# Tuning a minibinder against an EVE domain

The target is an EVE domain-containing protein from Alkalicoccus, and this sequence may cover just one domain of it.

Target: MAQQSSSYLLNTNFKYNPEAHEAMLREGKAAAFYSPWKEKIERIQEGDRVFLYQSGTGIVAVGIGSGILDTQEYRGDPEEEYFTPLDQFHILKTPLSAPEMRQAAQSQFMFAQTMIALKQAQSDRLWNYIQENRL

Starting binder, 94 residues: ERERREKRRKLKEIMQRMYEAAVKLVKSISNGDDPDYADDYNDYMQRLSEEVPDLDPDEKEKLKEFRVILSNLVESGSGDVDTIERVYEKLLKQ

A model of the two together, with the target as the first chain:
Amino acid sequence: MAQQSSSYLLNTNFKYNPEAHEAMLREGKAAAFYSPWKEKIERIQEGDRVFLYQSGTGIVAVGIGSGILDTQEYRGDPEEEYFTPLDQFHILKTPLSAPEMRQAAQSQFMFAQTMIALKQAQSDRLWNYIQENRL
Amino acid sequence: ERERREKRRKLKEIMQRMYEAAVKLVKSISNGDDPDYADDYNDYMQRLSEEVPDLDPDEKEKLKEFRVILSNLVESGSGDVDTIERVYEKLLKQ
Repeated sequence: MAQQSSSYLLNTNFKYNPEAHEAMLREGKAAAFYSPWKEKIERIQEGDRVFLYQSGTGIVAVGIGSGILDTQEYRGDPEEEYFTPLDQFHILKTPLSAPEMRQAAQSQFMFAQTMIALKQAQSDRLWNYIQENRL
Repeated sequence: ERERREKRRKLKEIMQRMYEAAVKLVKSISNGDDPDYADDYNDYMQRLSEEVPDLDPDEKEKLKEFRVILSNLVESGSGDVDTIERVYEKLLKQ
């Protein structure tokens, strides 16, 4: 039987770090910076769905975890960016706003964390809606 | 010296801003306010971590300890304003 993958919603930090947000979209990667946030990137495994969320806008891109974890220097501090390339990376034609996310997933979202794990049903509804309507 | 005193002042200022952001978030959650409000909290905390590049290693470590404890309290759902305040005051005394 195929192993069930996980799904994550990752905030790109657009409001306070637009350069990092733009790099994630340009390079097709999930990234985070400084402890305790950067270590959350380690949770993304090969085959996991990743939804990139832009503060104030909604989901702007989706992809699949590559299983590759890497680090790099950030703002002069060694190993303060963790990142993973995303396979099958797509920027949405139209972002999916927070109200639209709640409606499509039939659930609320609590954004107290930079990266949240989605329940399978939330992920399936959200992913399928995006695949059918926003790519 | 004078420069060391200024760095300590900047550290305390940043810790205060982090404390205030965590308290604001916890109050917003407990009040049942719009859950989308929380998406700015982590972005702001990361920005604050970047505003103090010239801190001494000990000061950077203290700031890291503080933001990790705050994030754990907020993310676990076990944090409240009184707990956050006690952590803040304890770390300021160090």

The site is mostly loops, including the target's N13 to N17, Y34 to P36 and F109 to T114, alongside helical W37 and K40. The binder meets it mainly with its second and third helices.

All structures and binding outcomes here are computed, and none is measured. Each variant is compared with the working design, the best one so far.

## 1. Y to E at position 44

With this mutation, the binder is predicted to bind less tightly. Y44 rests against the target's Y16, while the glutamate variant has no reliable pose. A small, charged side chain is probably a poor substitute for that ring. Y44 stays.

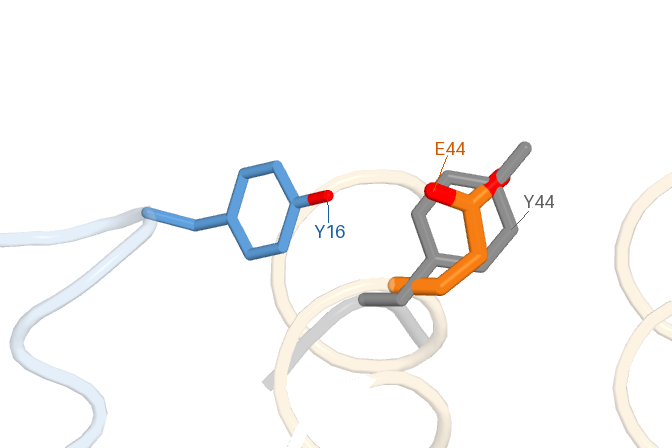
Y to E at position 44 beside the target's Y16, with the old side chain gray, the new one orange and target residues blue. Here and below, any dashes link polar atoms that lie close in one sampled model; the description keeps to bonds found in a majority of the models.

## 2. K to R at position 64

For predicted binding, this mutation is neutral. Both long, positive side chains lie against the target's S35, so the swap changes little. The working design keeps lysine.

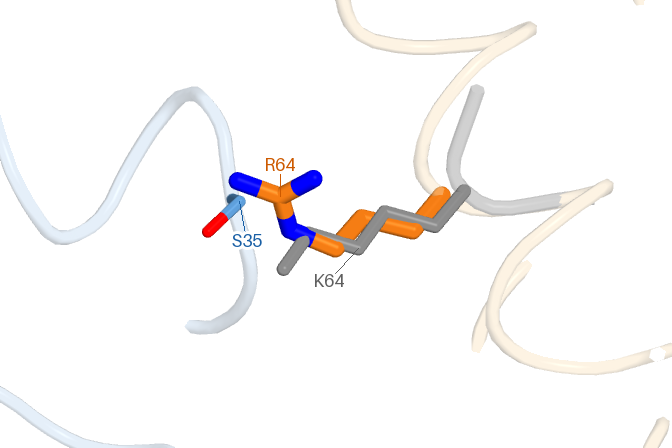
K to R at position 64, with the target's S35.

## 3. E to H at position 75

The way I read the prediction, this is a large loss for binding. E75 forms a salt bridge with the target's K40 and touches Q113. With histidine, no dependable pose emerges, plausibly because a mostly neutral ring cannot replace the charge pair. E75 stays.

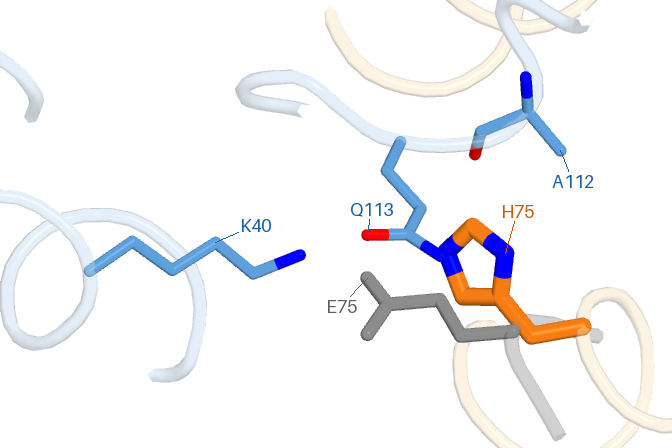
E to H at position 75, overlaid on the earlier pose, with the target's K40, A112 and Q113.

## 4. D to N at position 43

This change leaves the binder's modelled affinity about the same. Like aspartate, asparagine sits against the target's N13 and Y16, so the charge seems dispensable. Elsewhere, binder E50 gains a hydrogen bond to the target's N17, while binder N42 loses its bond to W37. The mutation is not kept.

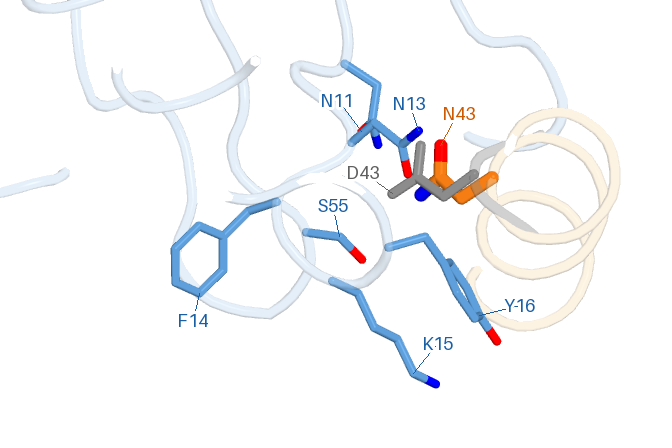
D to N at position 43, with target residues including N13, K15 and Y16.

## 5. A to K at position 38

Lysine here is a predicted impairment. A38 nestles against the target's F111 and A112, and the variant cannot be placed with confidence. A long, charged side chain probably crowds a spot that suits a methyl group. Alanine stays.

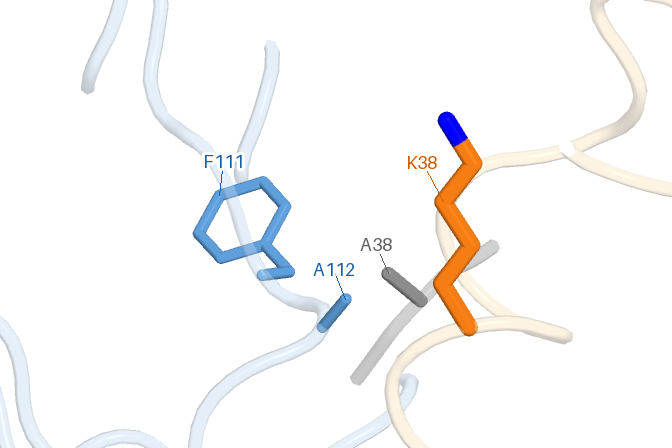
A to K at position 38, with the target's F111 and A112.

## 6. D to G at position 34, D to S at 36, E to A at 75

Next to the working design, this variant is expected to bind worse. Binder D34 has no lasting target contact, but D36 pairs with the target's R102 and touches F111, and E75 pairs with K40. The variant has no reliable pose. Removing those salt bridges is a likely cause, though the mutations cannot be judged separately. None is kept.

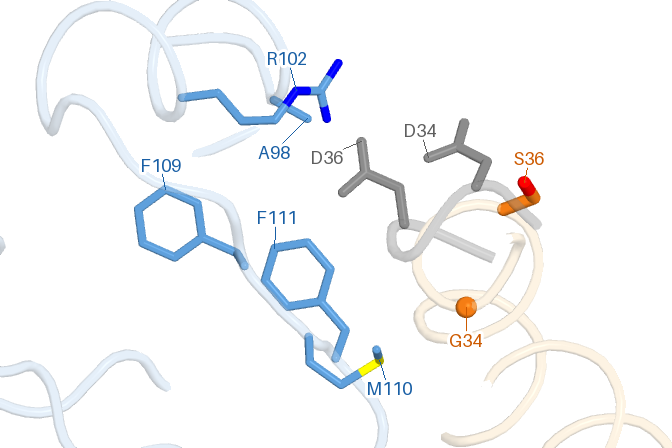
D to S at position 36 and D to G at 34, overlaid on the earlier pose, with target residues including R102 and F111.

## 7. P to S at position 53, S to V at 71, V to I at 74

With these mutations, the binder is predicted to bind more tightly. In helix 3, S71 only grazes the target's P36 and W37, whereas valine packs against both. Binder loop position 53 has no steady contact either way, and position 74 loses a faint touch on the target's A112. Binder E50 gains a hydrogen bond to N17.

A nonpolar valine against those rings is an appealing explanation, but it is not tested alone. All three mutations enter the working design.

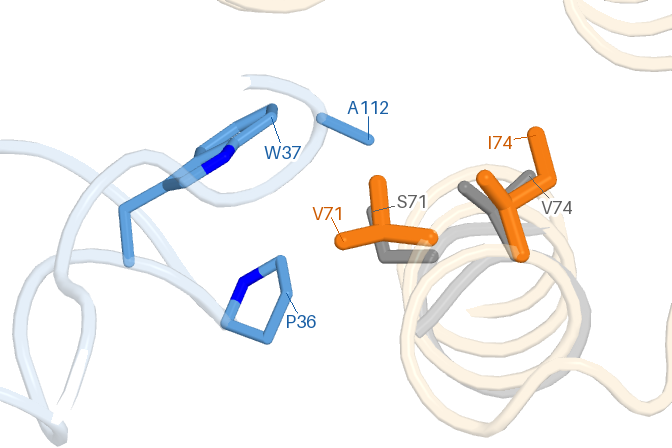
S to V at position 71 and V to I at 74, with the target's P36, W37 and A112.

## 8. R to L at position 67

For computed binding, this mutation is strongly detrimental. R67 lies against the target's W37 and hydrogen bonds to the backbone of S35. Leucine's side chain cannot make that bond, which may be why no convincing pose appears. R67 stays.

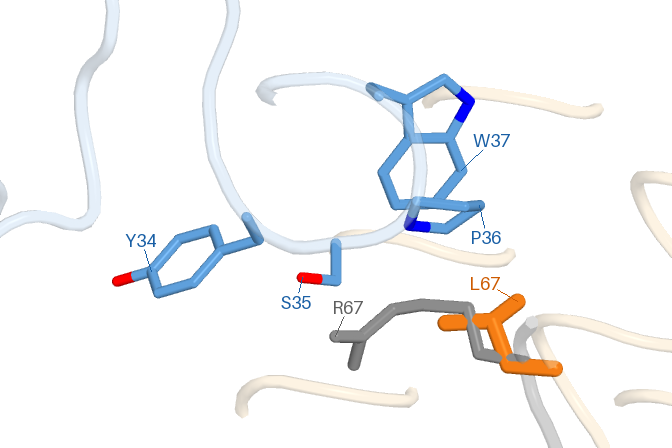
R to L at position 67, with the target's Y34, S35, P36 and W37.

## 9. K to S at position 64

As I read the prediction, this is a non-event for binding. K64 now only brushes the target's S35, as does serine, so the position seems to contribute little. Binder D39 picks up a hydrogen bond to the target's S55, but the working design is unchanged.

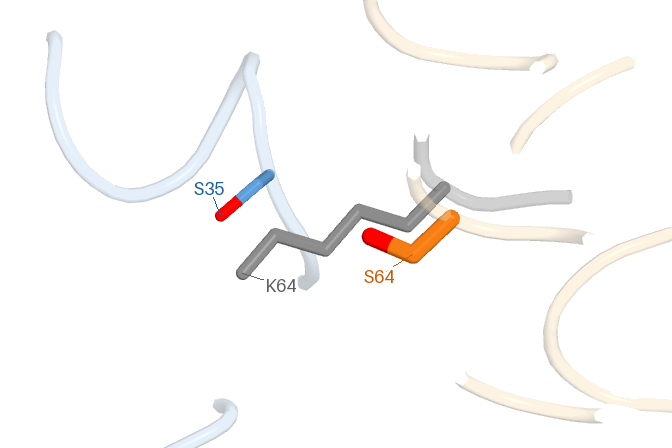
K to S at position 64, with the target's S35.

## 10. R to T at position 67

This change decreases the binder's predicted affinity. Threonine still touches the target's W37 but loses the bond to the S35 backbone, suggesting that packing alone is insufficient.

Other contacts shift too. Binder L25 meets the target's A112, D39 trades F111 for Y53 and a bond to the G56 backbone, and E50 stops packing against R75. Arginine is retained.

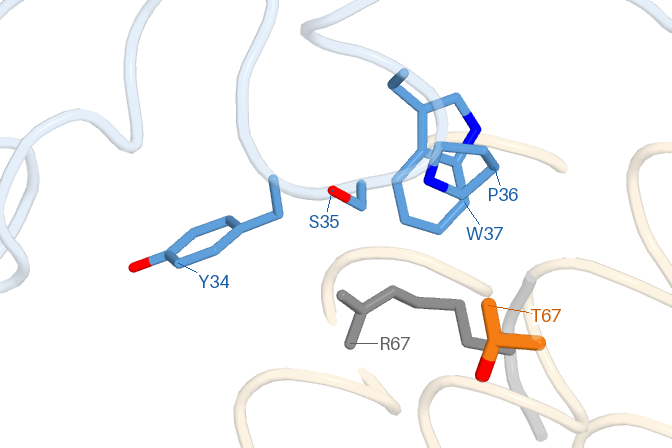
R to T at position 67, with the target's Y34, S35, P36 and W37.

## 11. N to I at position 72

Isoleucine here is a predicted wash. N72 skims the target's P36, and isoleucine makes no steady contact, so its hydrophobic surface apparently goes unused. N72 stays.

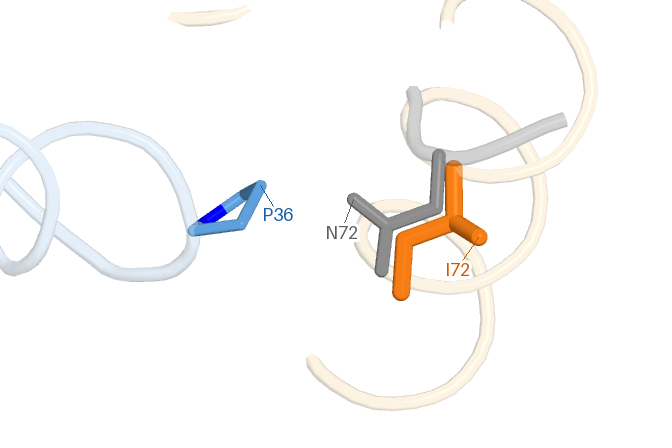
N to I at position 72, with the target's P36.

## 12. R to G at position 67

Against the working design, this variant is modelled to bind far worse. Glycine leaves no side chain to reach the target's S35 backbone or cover W37, and it may also loosen helix 3. No trustworthy pose results, and R67 remains.

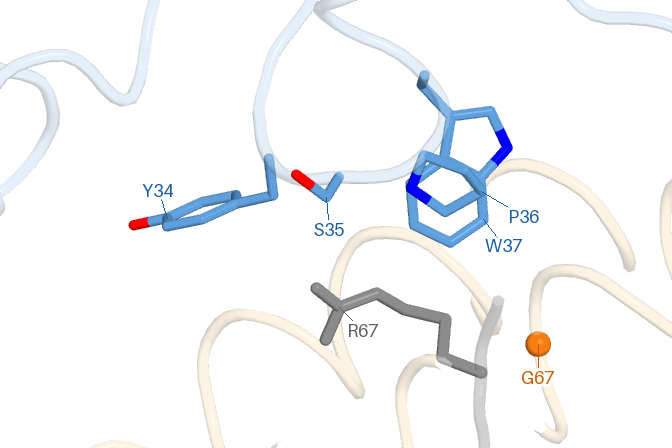
R to G at position 67, with the target's Y34, S35, P36 and W37.

## 13. D to A at position 43

With this mutation, the binder is expected to bind more tightly. Alanine keeps the contact with the target's Y16 but drops N13, and binder D39 loses its contact with F111.

These losses don't explain the gain. Since asparagine makes no difference here, removing charge alone seems insufficient. Alanine may help by favoring the helix or by sparing a polar group from burial. It joins the working design.

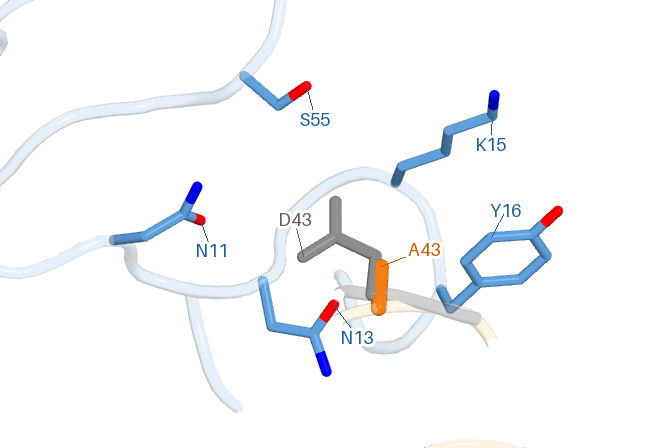
D to A at position 43, with target residues including N13 and Y16.

## 14. Q to M at position 46

For predicted binding, this mutation is detrimental. Q46 hydrogen bonds to the target's N13 and packs against F33 and W37, while methionine merely grazes N17. Binder N42 also loses its bond to the A112 backbone, Y44 its contact with Y16, and E50 its bond to Y74. The cost may lie in this wider disturbance. Q46 stays.

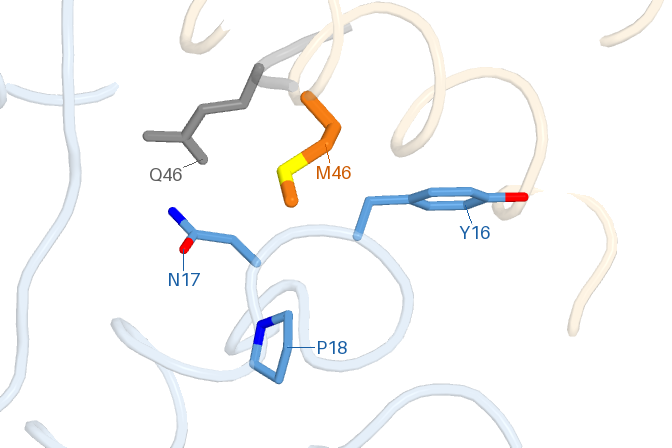
Q to M at position 46, with the old binder overlaid on the new pose, beside the target's Y16, N17 and P18.

## 15. L to I at position 25

The way I see the prediction, this is a gain for binding. In helix 1, L25 has no steady target contact, and isoleucine only brushes the target's A112.

The effect may be indirect, through how helix 2 sits. Binder D36 gains hydrogen bonds to the target's Y53 and G56 backbone, and D39 regains F111, although N42 loses its bond to the A112 backbone and Q46 leaves F33. I25 is carried forward.

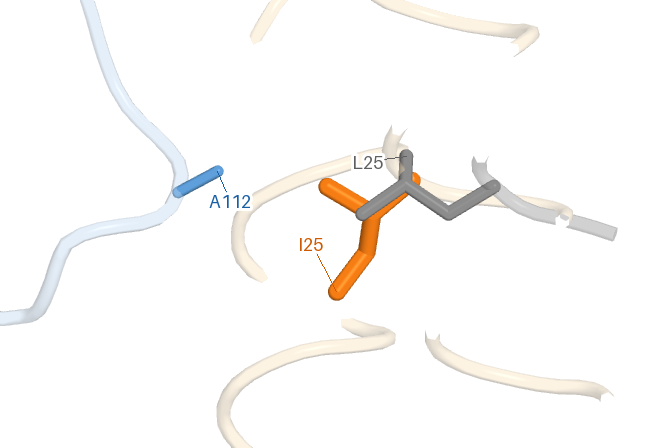
L to I at position 25, with the target's A112.

## 16. P to Q at position 35, Q to M at 46, R to K at 47

Together, these changes do not appreciably alter modelled affinity. Binder position 35 still touches the target's F111, and 47 still touches Y16. M46 gives up glutamine's bonds to N13 and T114 but packs against N13, F33 and W37. Binder D39 takes over the bond to Y53 from D36, which also loses G56.

Methionine is tolerated in this setting, perhaps because packing offsets the lost bonds, though the accompanying mutations could also compensate. None is kept.

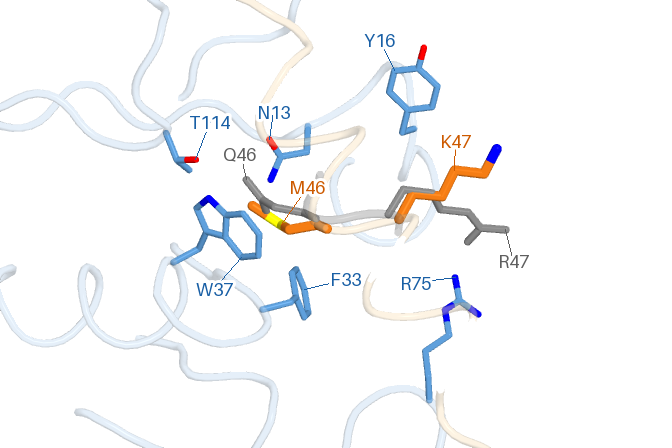
Q to M at position 46 and R to K at 47, with target residues including N13, Y16, F33 and W37.

## 17. D to F at position 40, R to L at 67, E to Y at 75

This combination is a severe predicted impairment. Binder D40 touches the target's K15 and bonds to S55, R67 holds S35 and W37, and E75 pairs with K40. The variant has no credible pose. L67 alone is already very costly in the predictions, so the other mutations' shares are unknown. All are discarded.

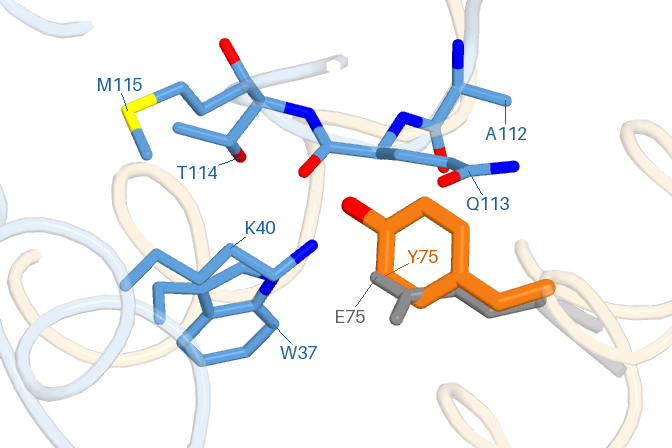
E to Y at position 75, overlaid on the earlier pose, with target residues including W37, K40 and Q113.

## What this target wants

The best design comes from variant 15 and carries I25, A43, S53, V71 and I74. It is predicted to bind far better than the start, with a confidently modelled interface.

Final binder: ERERREKRRKLKEIMQRMYEAAVKIVKSISNGDDPDYADDYNAYMQRLSEEVSDLDPDEKEKLKEFRVILVNLIESGSGDVDTIERVYEKLLKQ

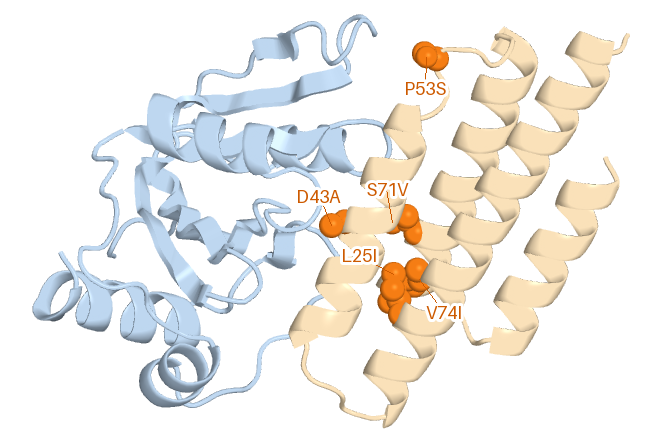
The final complex, with the target pale blue, the binder pale orange and side chains that differ from the start as orange spheres.

On binder helix 3, the predictions favor arginine at 67, reaching the target's S35 backbone across W37, and glutamate at 75, opposite K40. Valine at 71 suits the target's P36 and W37, though its benefit is not isolated. Positions 64 and 72 tolerate the swaps tried.

On helix 2, they favor alanine at 38 against the target's A112, and alanine at 43 with tyrosine at 44 against Y16. Glutamine is the safer choice at 46, bonding to N13 and T114. Binder D36, D39, D40, N42 and E50 supply further polar contacts, though none is tested alone. On helix 1, isoleucine is preferred to leucine at 25.

The predictions argue against a long, charged side chain at 38, an acid in place of the ring at 44, shortening the arginine at 67, and giving up the negative charge at 75.